The binder covered a patch of β-strands and adjoining loops on the Ig-like V-type domain of the rat cell adhesion molecule CEACAM3, a surface that mixes aromatic and aliphatic side chains with charged ones. The binder itself was a helical miniprotein of 68 residues.

Target: LLTIDPVPRHAAKGESVLLQVRNLPEDLRMFIWFKSVYTSQIFKIAEYSRAINYVFRGPAHSGRETVYTNGSLLLQDATEKDTGLYTLQIIYRNFKIETAHVQVSVHT

Starting binder: SEEKEGLLHFMESLILFLATGGTNEVLRKQMEAAAKEAGKFKGNQAKIKKYKKFTADEVSAELERVLQ

The two are predicted to dock like this:
């Protein structure tokens, strides 16, 4: 069962937040991180393609994010503007699409 | 290279759009955005035009060939 946990669950300004993914599917074609519950292109942070084995940055990428091949996303130097829901979209080899959401909470 | 990475990203986005039926406007916009970025390199422009005429299976086969 795919899970995503923010580490830490409540971050102070300037801390890093890891959106820790467990059980990323092995029959994954690609995954995409969005800074929104919505999966419109303007909210795309980054996407990983397994076939290409490369991470492509999206328009919402701030320069402070690192994508790991296990699906996890590290956000460095968090600010209150980073608070919100983030979406991981998974595209399977058969093109089924699943989404999961996780809350980032950054406080002063 | 940025030129090669852009073309590969476009091809992946095109495959996803076509393989899901070719009618999803969110995926079309993602594919067109990738095409625009790849097309900033003159060497990609003819390939982008060519691949847009392919089926999803044809683009997939071409991607596998290029990645070898």
């Amino acid at each position: 069962l795919l899970t995503i946990d923010p580490v830490p669950r409540h971050a102070a300004k300037g801390e890093s937040v890891l959106l820790q993914v467990r059980n990323l599917p092995e029959d994954l074609r690609m995954f995409i991180w969005f800074k929104s519950v919505y999966t419109s292109q303007i909210f795309k942070i980054a996407e990983y393609s397994r076939a290409i084995n490369y991470v492509f940055r999206g328009p919402a990428h701030s320069g402070r994010e690192t994508v790991y091949t296990n699906g996890s996303l590290l956000l460095q130097d968090a600010t209150e503007k980073d608070t919100g829901l983030y979406t991981l979209q998974i595209i399977y080899r058969n093109f089924k699409i699943e989404t999961a959401h996780v809350q980032v909470s950054v406080h002063t | 290279s940025e030129e090669k990475e852009g073309l590969l990203h476009f091809m992946e986005s095109l495959i996803l759009f076509l393989a899901t039926g070719g009618t999803n406007e969110v995926l079309r916009k993602q594919m067109e955005a990738a095409a625009k970025e790849a097309g900033k390199f003159k060497g990609n422009q003819a390939k982008i035009k060519k691949y847009k005429k392919f089926t999803a299976d044809e683009v997939s086969a071409e991607l596998e060939r290029v990645l070898q």

Binder helix 1 ran from target Tyr54 and Phe56 to Ile91 and Phe95, helix 2 met target Gln41, and helix 4 reached the target loop bearing Ala51 and Ile52. Each trial compared one binder mutation with the reference, the best design up to that point. All structures and outcomes here are unverified computational predictions, not measurements.

## Trial 1: Isoleucine 15 to leucine

Binder Ile15, which rested on target Phe95, became leucine. The predicted consequence was essentially unchanged binding, and the reference stood. Leucine kept the Phe95 contact, although binder Glu5 lost its hydrogen bond to target Tyr54, and binder Glu12 its salt bridge to target Arg29.

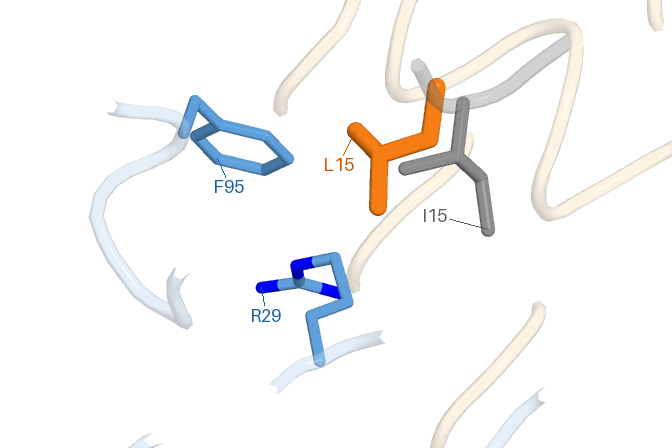
Isoleucine 15 (gray) to leucine (orange), with target Arg29 and Phe95 in blue. Here and below, any dashes link polar atoms that lie close in one sampled model; the text goes by what most predictions agree on, which may be fewer bonds.

## Trial 2: Alanine 33 to glutamine

Binder Ala33, on helix 2, grazed target Gln41 and was changed to glutamine. Under this mutation, the modelled interaction was disfavoured. Glutamine found no lasting partner, so its extra length probably brought flexibility without a compensating contact.

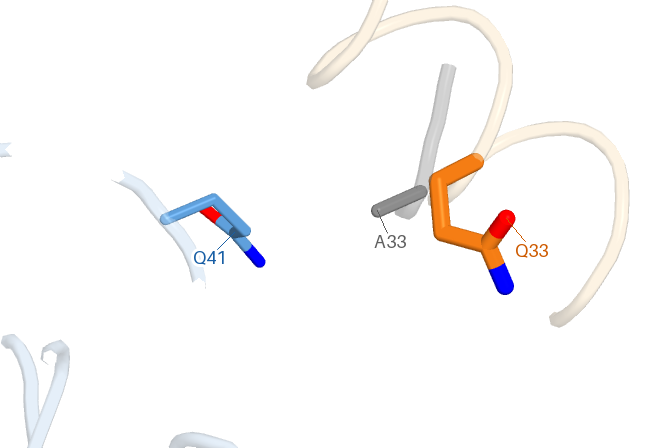
Alanine 33 to glutamine, with target Gln41.

## Trial 3: Serine 60 to valine

Valine replaced binder Ser60, a helix 4 residue in marginal contact with target Arg29. Engineered into the reference, it greatly loosened predicted binding. No reliable bound arrangement emerged; a branched, nonpolar side chain may have suited the arginine's surroundings poorly.

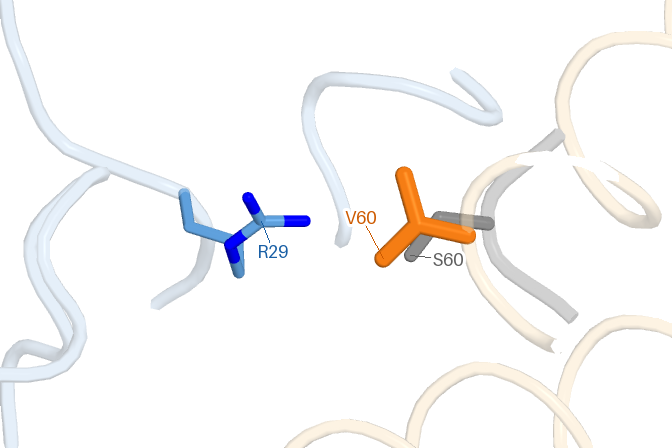
Serine 60 to valine, with target Arg29.

## Trial 4: Serine 60 to leucine

The same serine, just within reach of target Arg29, became leucine. Assessed against the target, this variant showed a large loss in computed affinity. Its placement was also uncertain. Since leucine suits helices better than valine, added bulk or the missing hydroxyl was the likelier shared cause.

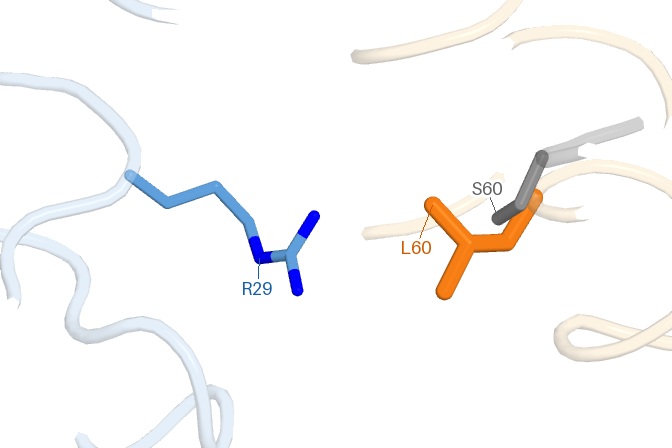
Serine 60 to leucine, with target Arg29.

## Trial 5: Leucine 63 to phenylalanine

Binder Leu63, on helix 4, had no consistent target contact and was mutated to phenylalanine. The variant was predicted to engage the target far more strongly, and became the reference. The ring lay against target Ala51 and Ile52, apparently bridging a gap that leucine could not. Meanwhile binder Leu67 left Ile52, and binder Glu5 exchanged its hydrogen bond to target Tyr54 for contact with target Phe56.

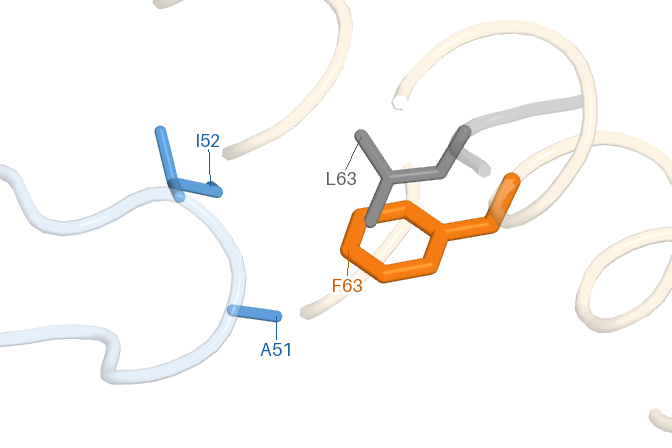
Leucine 63 to phenylalanine, with target Ala51 and Ile52.

## Trial 6: Glutamate 12 to tryptophan

Binder Glu12, hydrogen-bonded to target Ser49, became tryptophan. The prediction marked this mutation as strongly affinity-reducing. The complex could not be modelled with confidence, plausibly because the large ring removed a polar interaction and crowded the middle of the interface.

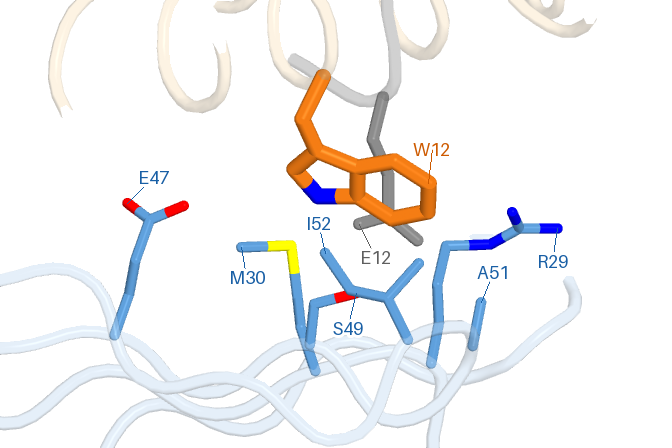
Glutamate 12 to tryptophan, with target residues including Arg29, Met30 and Ser49.

## Trial 7: Phenylalanine 63 to tryptophan

Binder Phe63, seated on target Ala51 and Ile52, was enlarged to tryptophan. The computed consequence was much weaker binding. No dependable pose was found, suggesting that the space beside the loop accommodated one ring but not two fused rings.

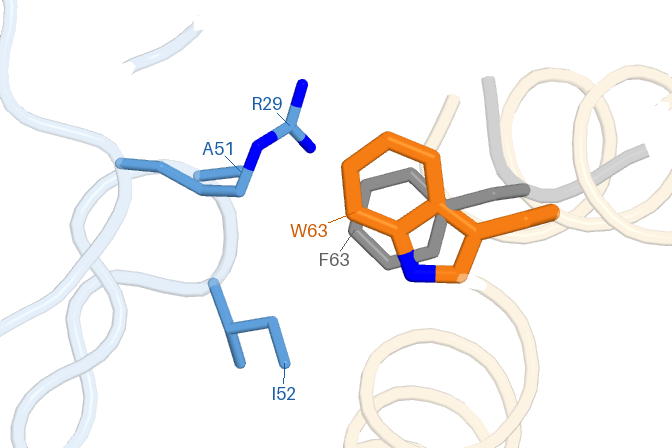
Phenylalanine 63 to tryptophan, with target Arg29, Ala51 and Ile52.

## Trial 8: Isoleucine 15 to leucine, with Phe63

Binder Ile15, still against target Phe95, was again changed to leucine, now with Phe63 present. Under this mutation, the predicted interaction was favoured, and Leu15 joined the reference. Leucine touched the same Phe95, so the contacts did not explain the gain. The contrast with trial 1 suggested that its value depended on position 63.

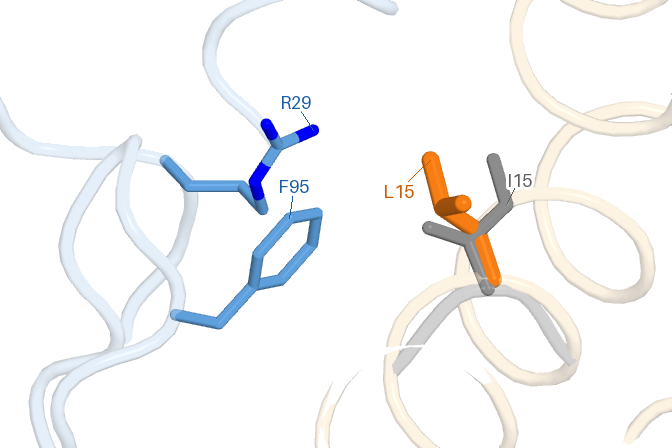
Isoleucine 15 to leucine, with target Arg29 and Phe95.

## Trial 9: Leucine 16 to methionine

Methionine replaced binder Leu16, which leaned on target Ile91. Built into the reference, it loosened modelled binding. Methionine reached target Arg29, Met30 and Phe95 as well as Ile91, but binder Glu12 lost Met30 and binder Leu15 lost Phe95. Its wider reach seemed to come at its neighbours' expense.

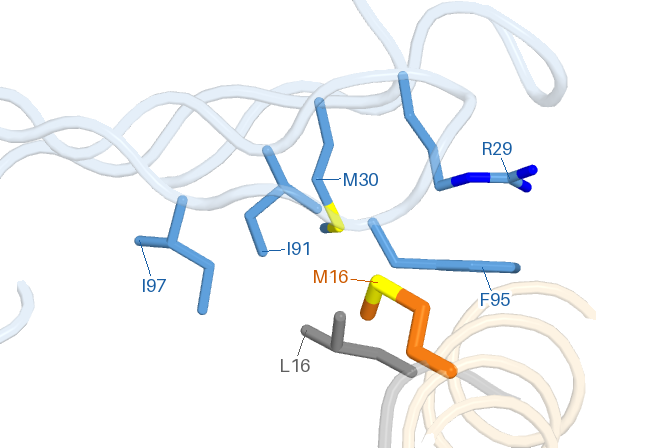
Leucine 16 to methionine, with target Arg29, Met30, Ile91, Phe95 and Ile97.

## Trial 10: Alanine 19 to tryptophan

Binder Ala19, whose methyl group met target Phe95, became tryptophan. Against the target, the variant showed a large loss in predicted affinity. Tryptophan still touched Phe95, but binder Leu15 no longer did, as though the bulky ring had disturbed their shared packing.

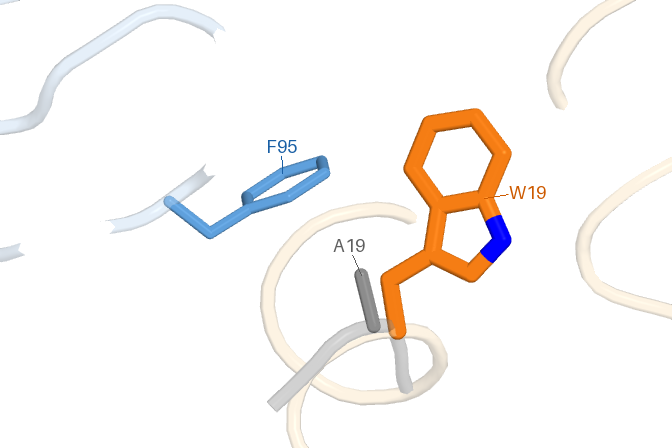
Alanine 19 to tryptophan, with target Phe95.

## Trial 11: Glutamate 5 to tryptophan

Binder Glu5, lying against target Tyr54 and Phe56, was mutated to tryptophan. In the model, the variant engaged the target about as strongly as the reference, which was retained. Tryptophan touched both rings, while binder Glu12 lost its salt bridge to target Arg29. This end of the interface appeared to tolerate bulk without rewarding it.

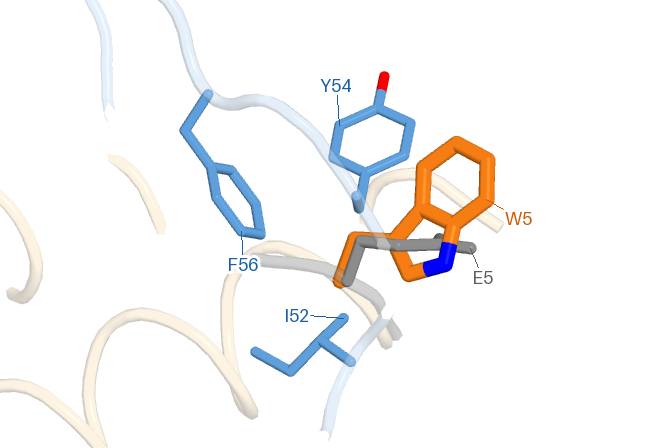
Glutamate 5 to tryptophan, with target Ile52, Tyr54 and Phe56.

## Trial 12: Leucine 16 to glutamate

Binder Leu16, the partner of target Ile91, became glutamate. The mutation was predicted to be strongly affinity-reducing. No convincing complex resulted, probably reflecting the cost of stripping water from a carboxylate to set it against nonpolar side chains.

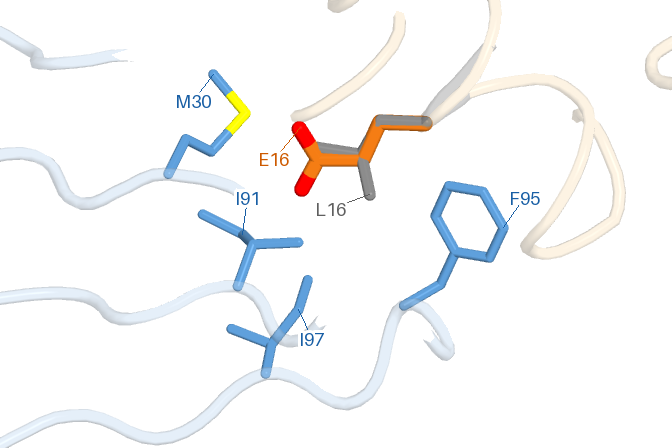
Leucine 16 to glutamate, laid onto the reference pose, with target Met30, Ile91, Phe95 and Ile97.

## Trial 13: Phenylalanine 63 to arginine

Binder Phe63, covering target Ala51 and Ile52, was changed to arginine. The expected consequence was greatly weakened binding. The binder could not be placed reliably. Arginine presumably matched the nonpolar loop poorly, and nearby target Arg29 may have repelled it.

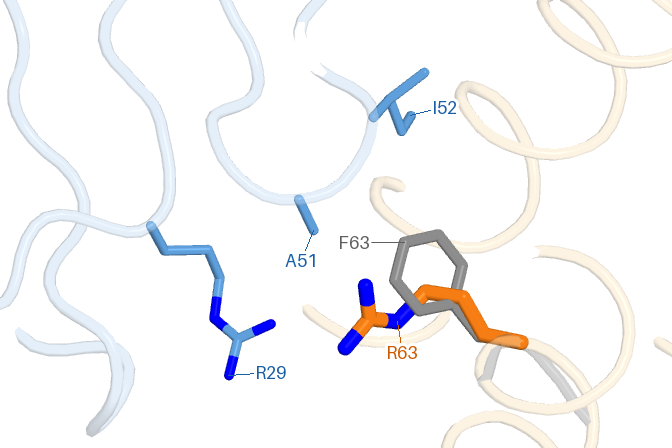
Phenylalanine 63 to arginine, laid onto the reference pose, with target Arg29, Ala51 and Ile52.

## Trial 14: Leucine 67 to alanine

Binder Leu67, which touched target Ala51 from helix 4, became alanine. Under this mutation, the computed interaction was heavily disfavoured. Alanine made no persistent target contact, implying that leucine's reach mattered even with Phe63 on the same loop.

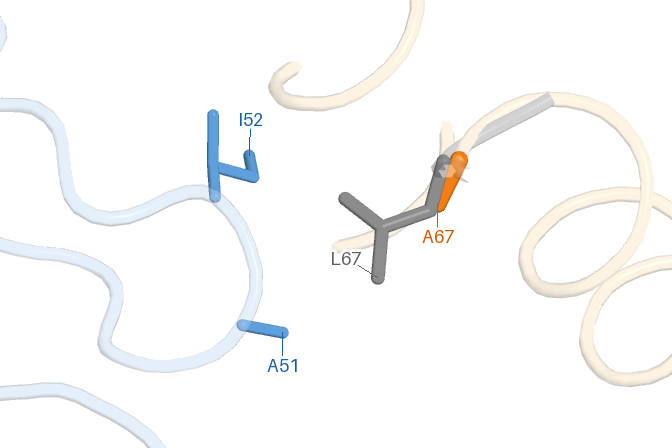
Leucine 67 to alanine, with target Ala51 and Ile52.

## Trial 15: Leucine 16 to proline

Proline replaced binder Leu16, which sat against target Ile91. Introduced into the reference, it sharply loosened predicted binding. Binder Pro16 and Thr20 met target Phe95, and binder Gln30 hydrogen-bonded to target Gln89. However, position 16 left Ile91, binder Glu5 left target Phe56, and binder Leu67 left target Ala51. Proline, lacking a backbone amide hydrogen, may have distorted helix 1 and shifted the whole interface.

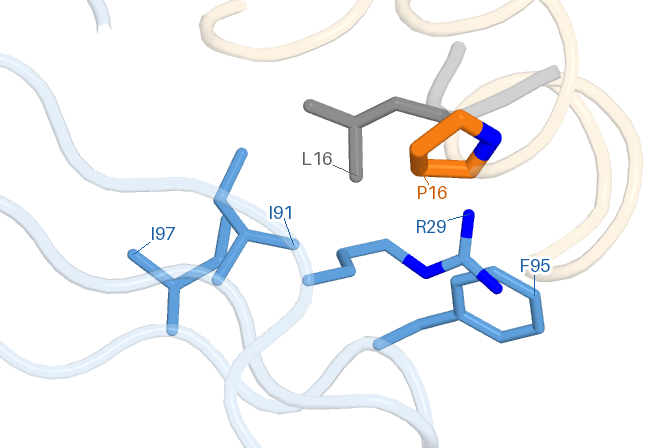
Leucine 16 to proline, with target Arg29, Ile91, Phe95 and Ile97.

## Trial 16: Glutamate 5 to arginine

Binder Glu5, in contact with target Tyr54 and Phe56, became arginine. Assessed against the target, the variant gained predicted affinity and became the reference. Arginine touched only Tyr54; binder Gln30 gained a hydrogen bond to target Lys44, while binder Glu12 lost its salt bridge to target Arg29. A cation beside the tyrosine ring may have helped, but these mixed changes left the cause unsettled.

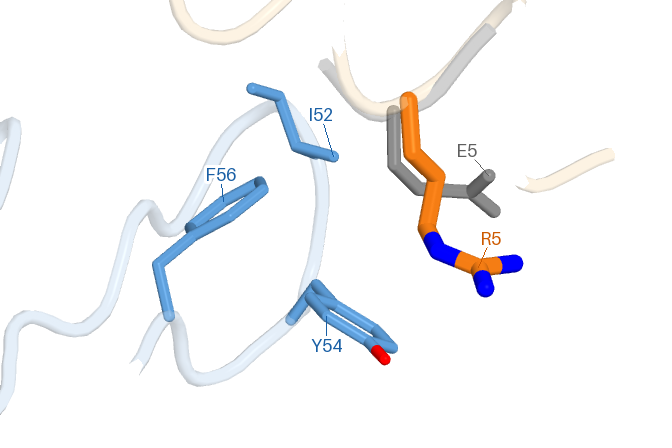
Glutamate 5 to arginine, with target Ile52, Tyr54 and Phe56.

## What the predictions favoured

The best design combined leucine 63 to phenylalanine, isoleucine 15 to leucine and glutamate 5 to arginine. It ranked far above the start, and its interface was predicted with confidence.

Final binder: SEEKRGLLHFMESLLLFLATGGTNEVLRKQMEAAAKEAGKFKGNQAKIKKYKKFTADEVSAEFERVLQ

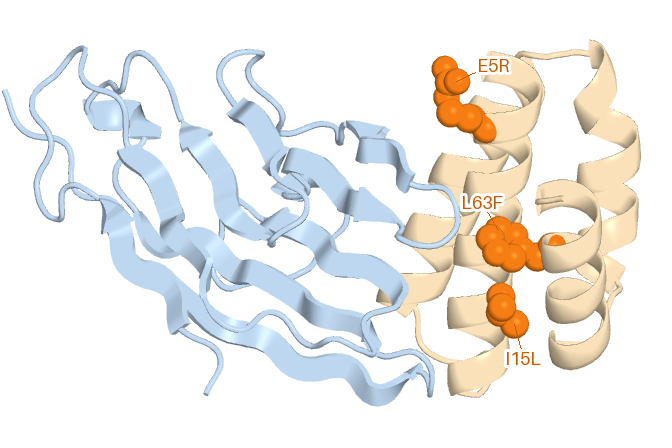
The whole final complex, with the target pale blue, the binder pale orange and side chains differing from the start as orange spheres.

The predictions favoured well-fitted nonpolar side chains on two target patches. At the Ala51 and Ile52 loop, these were binder Phe63 and Leu67, accompanied by the untested Leu8. At target Ile91 and Phe95, they were binder Leu16, a small Ala19 and, with Phe63 present, Leu15. Between the patches, binder Glu12 hydrogen-bonded to target Ser49. Binder His9 and Gln30, neither of them varied, added hydrogen bonds to target Glu47 and Lys44 respectively. Beside target Tyr54, arginine was the best residue tried at binder position 5, while the small Ser60 and Ala33 outranked their larger replacements.

In the binder, the predictions disfavoured tryptophan at 12, 19 or 63, glutamate, methionine or proline at 16, arginine at 63, and shortening Leu67. Side chains that fitted their patch and left room for their neighbours fared better than those that merely touched more of the target.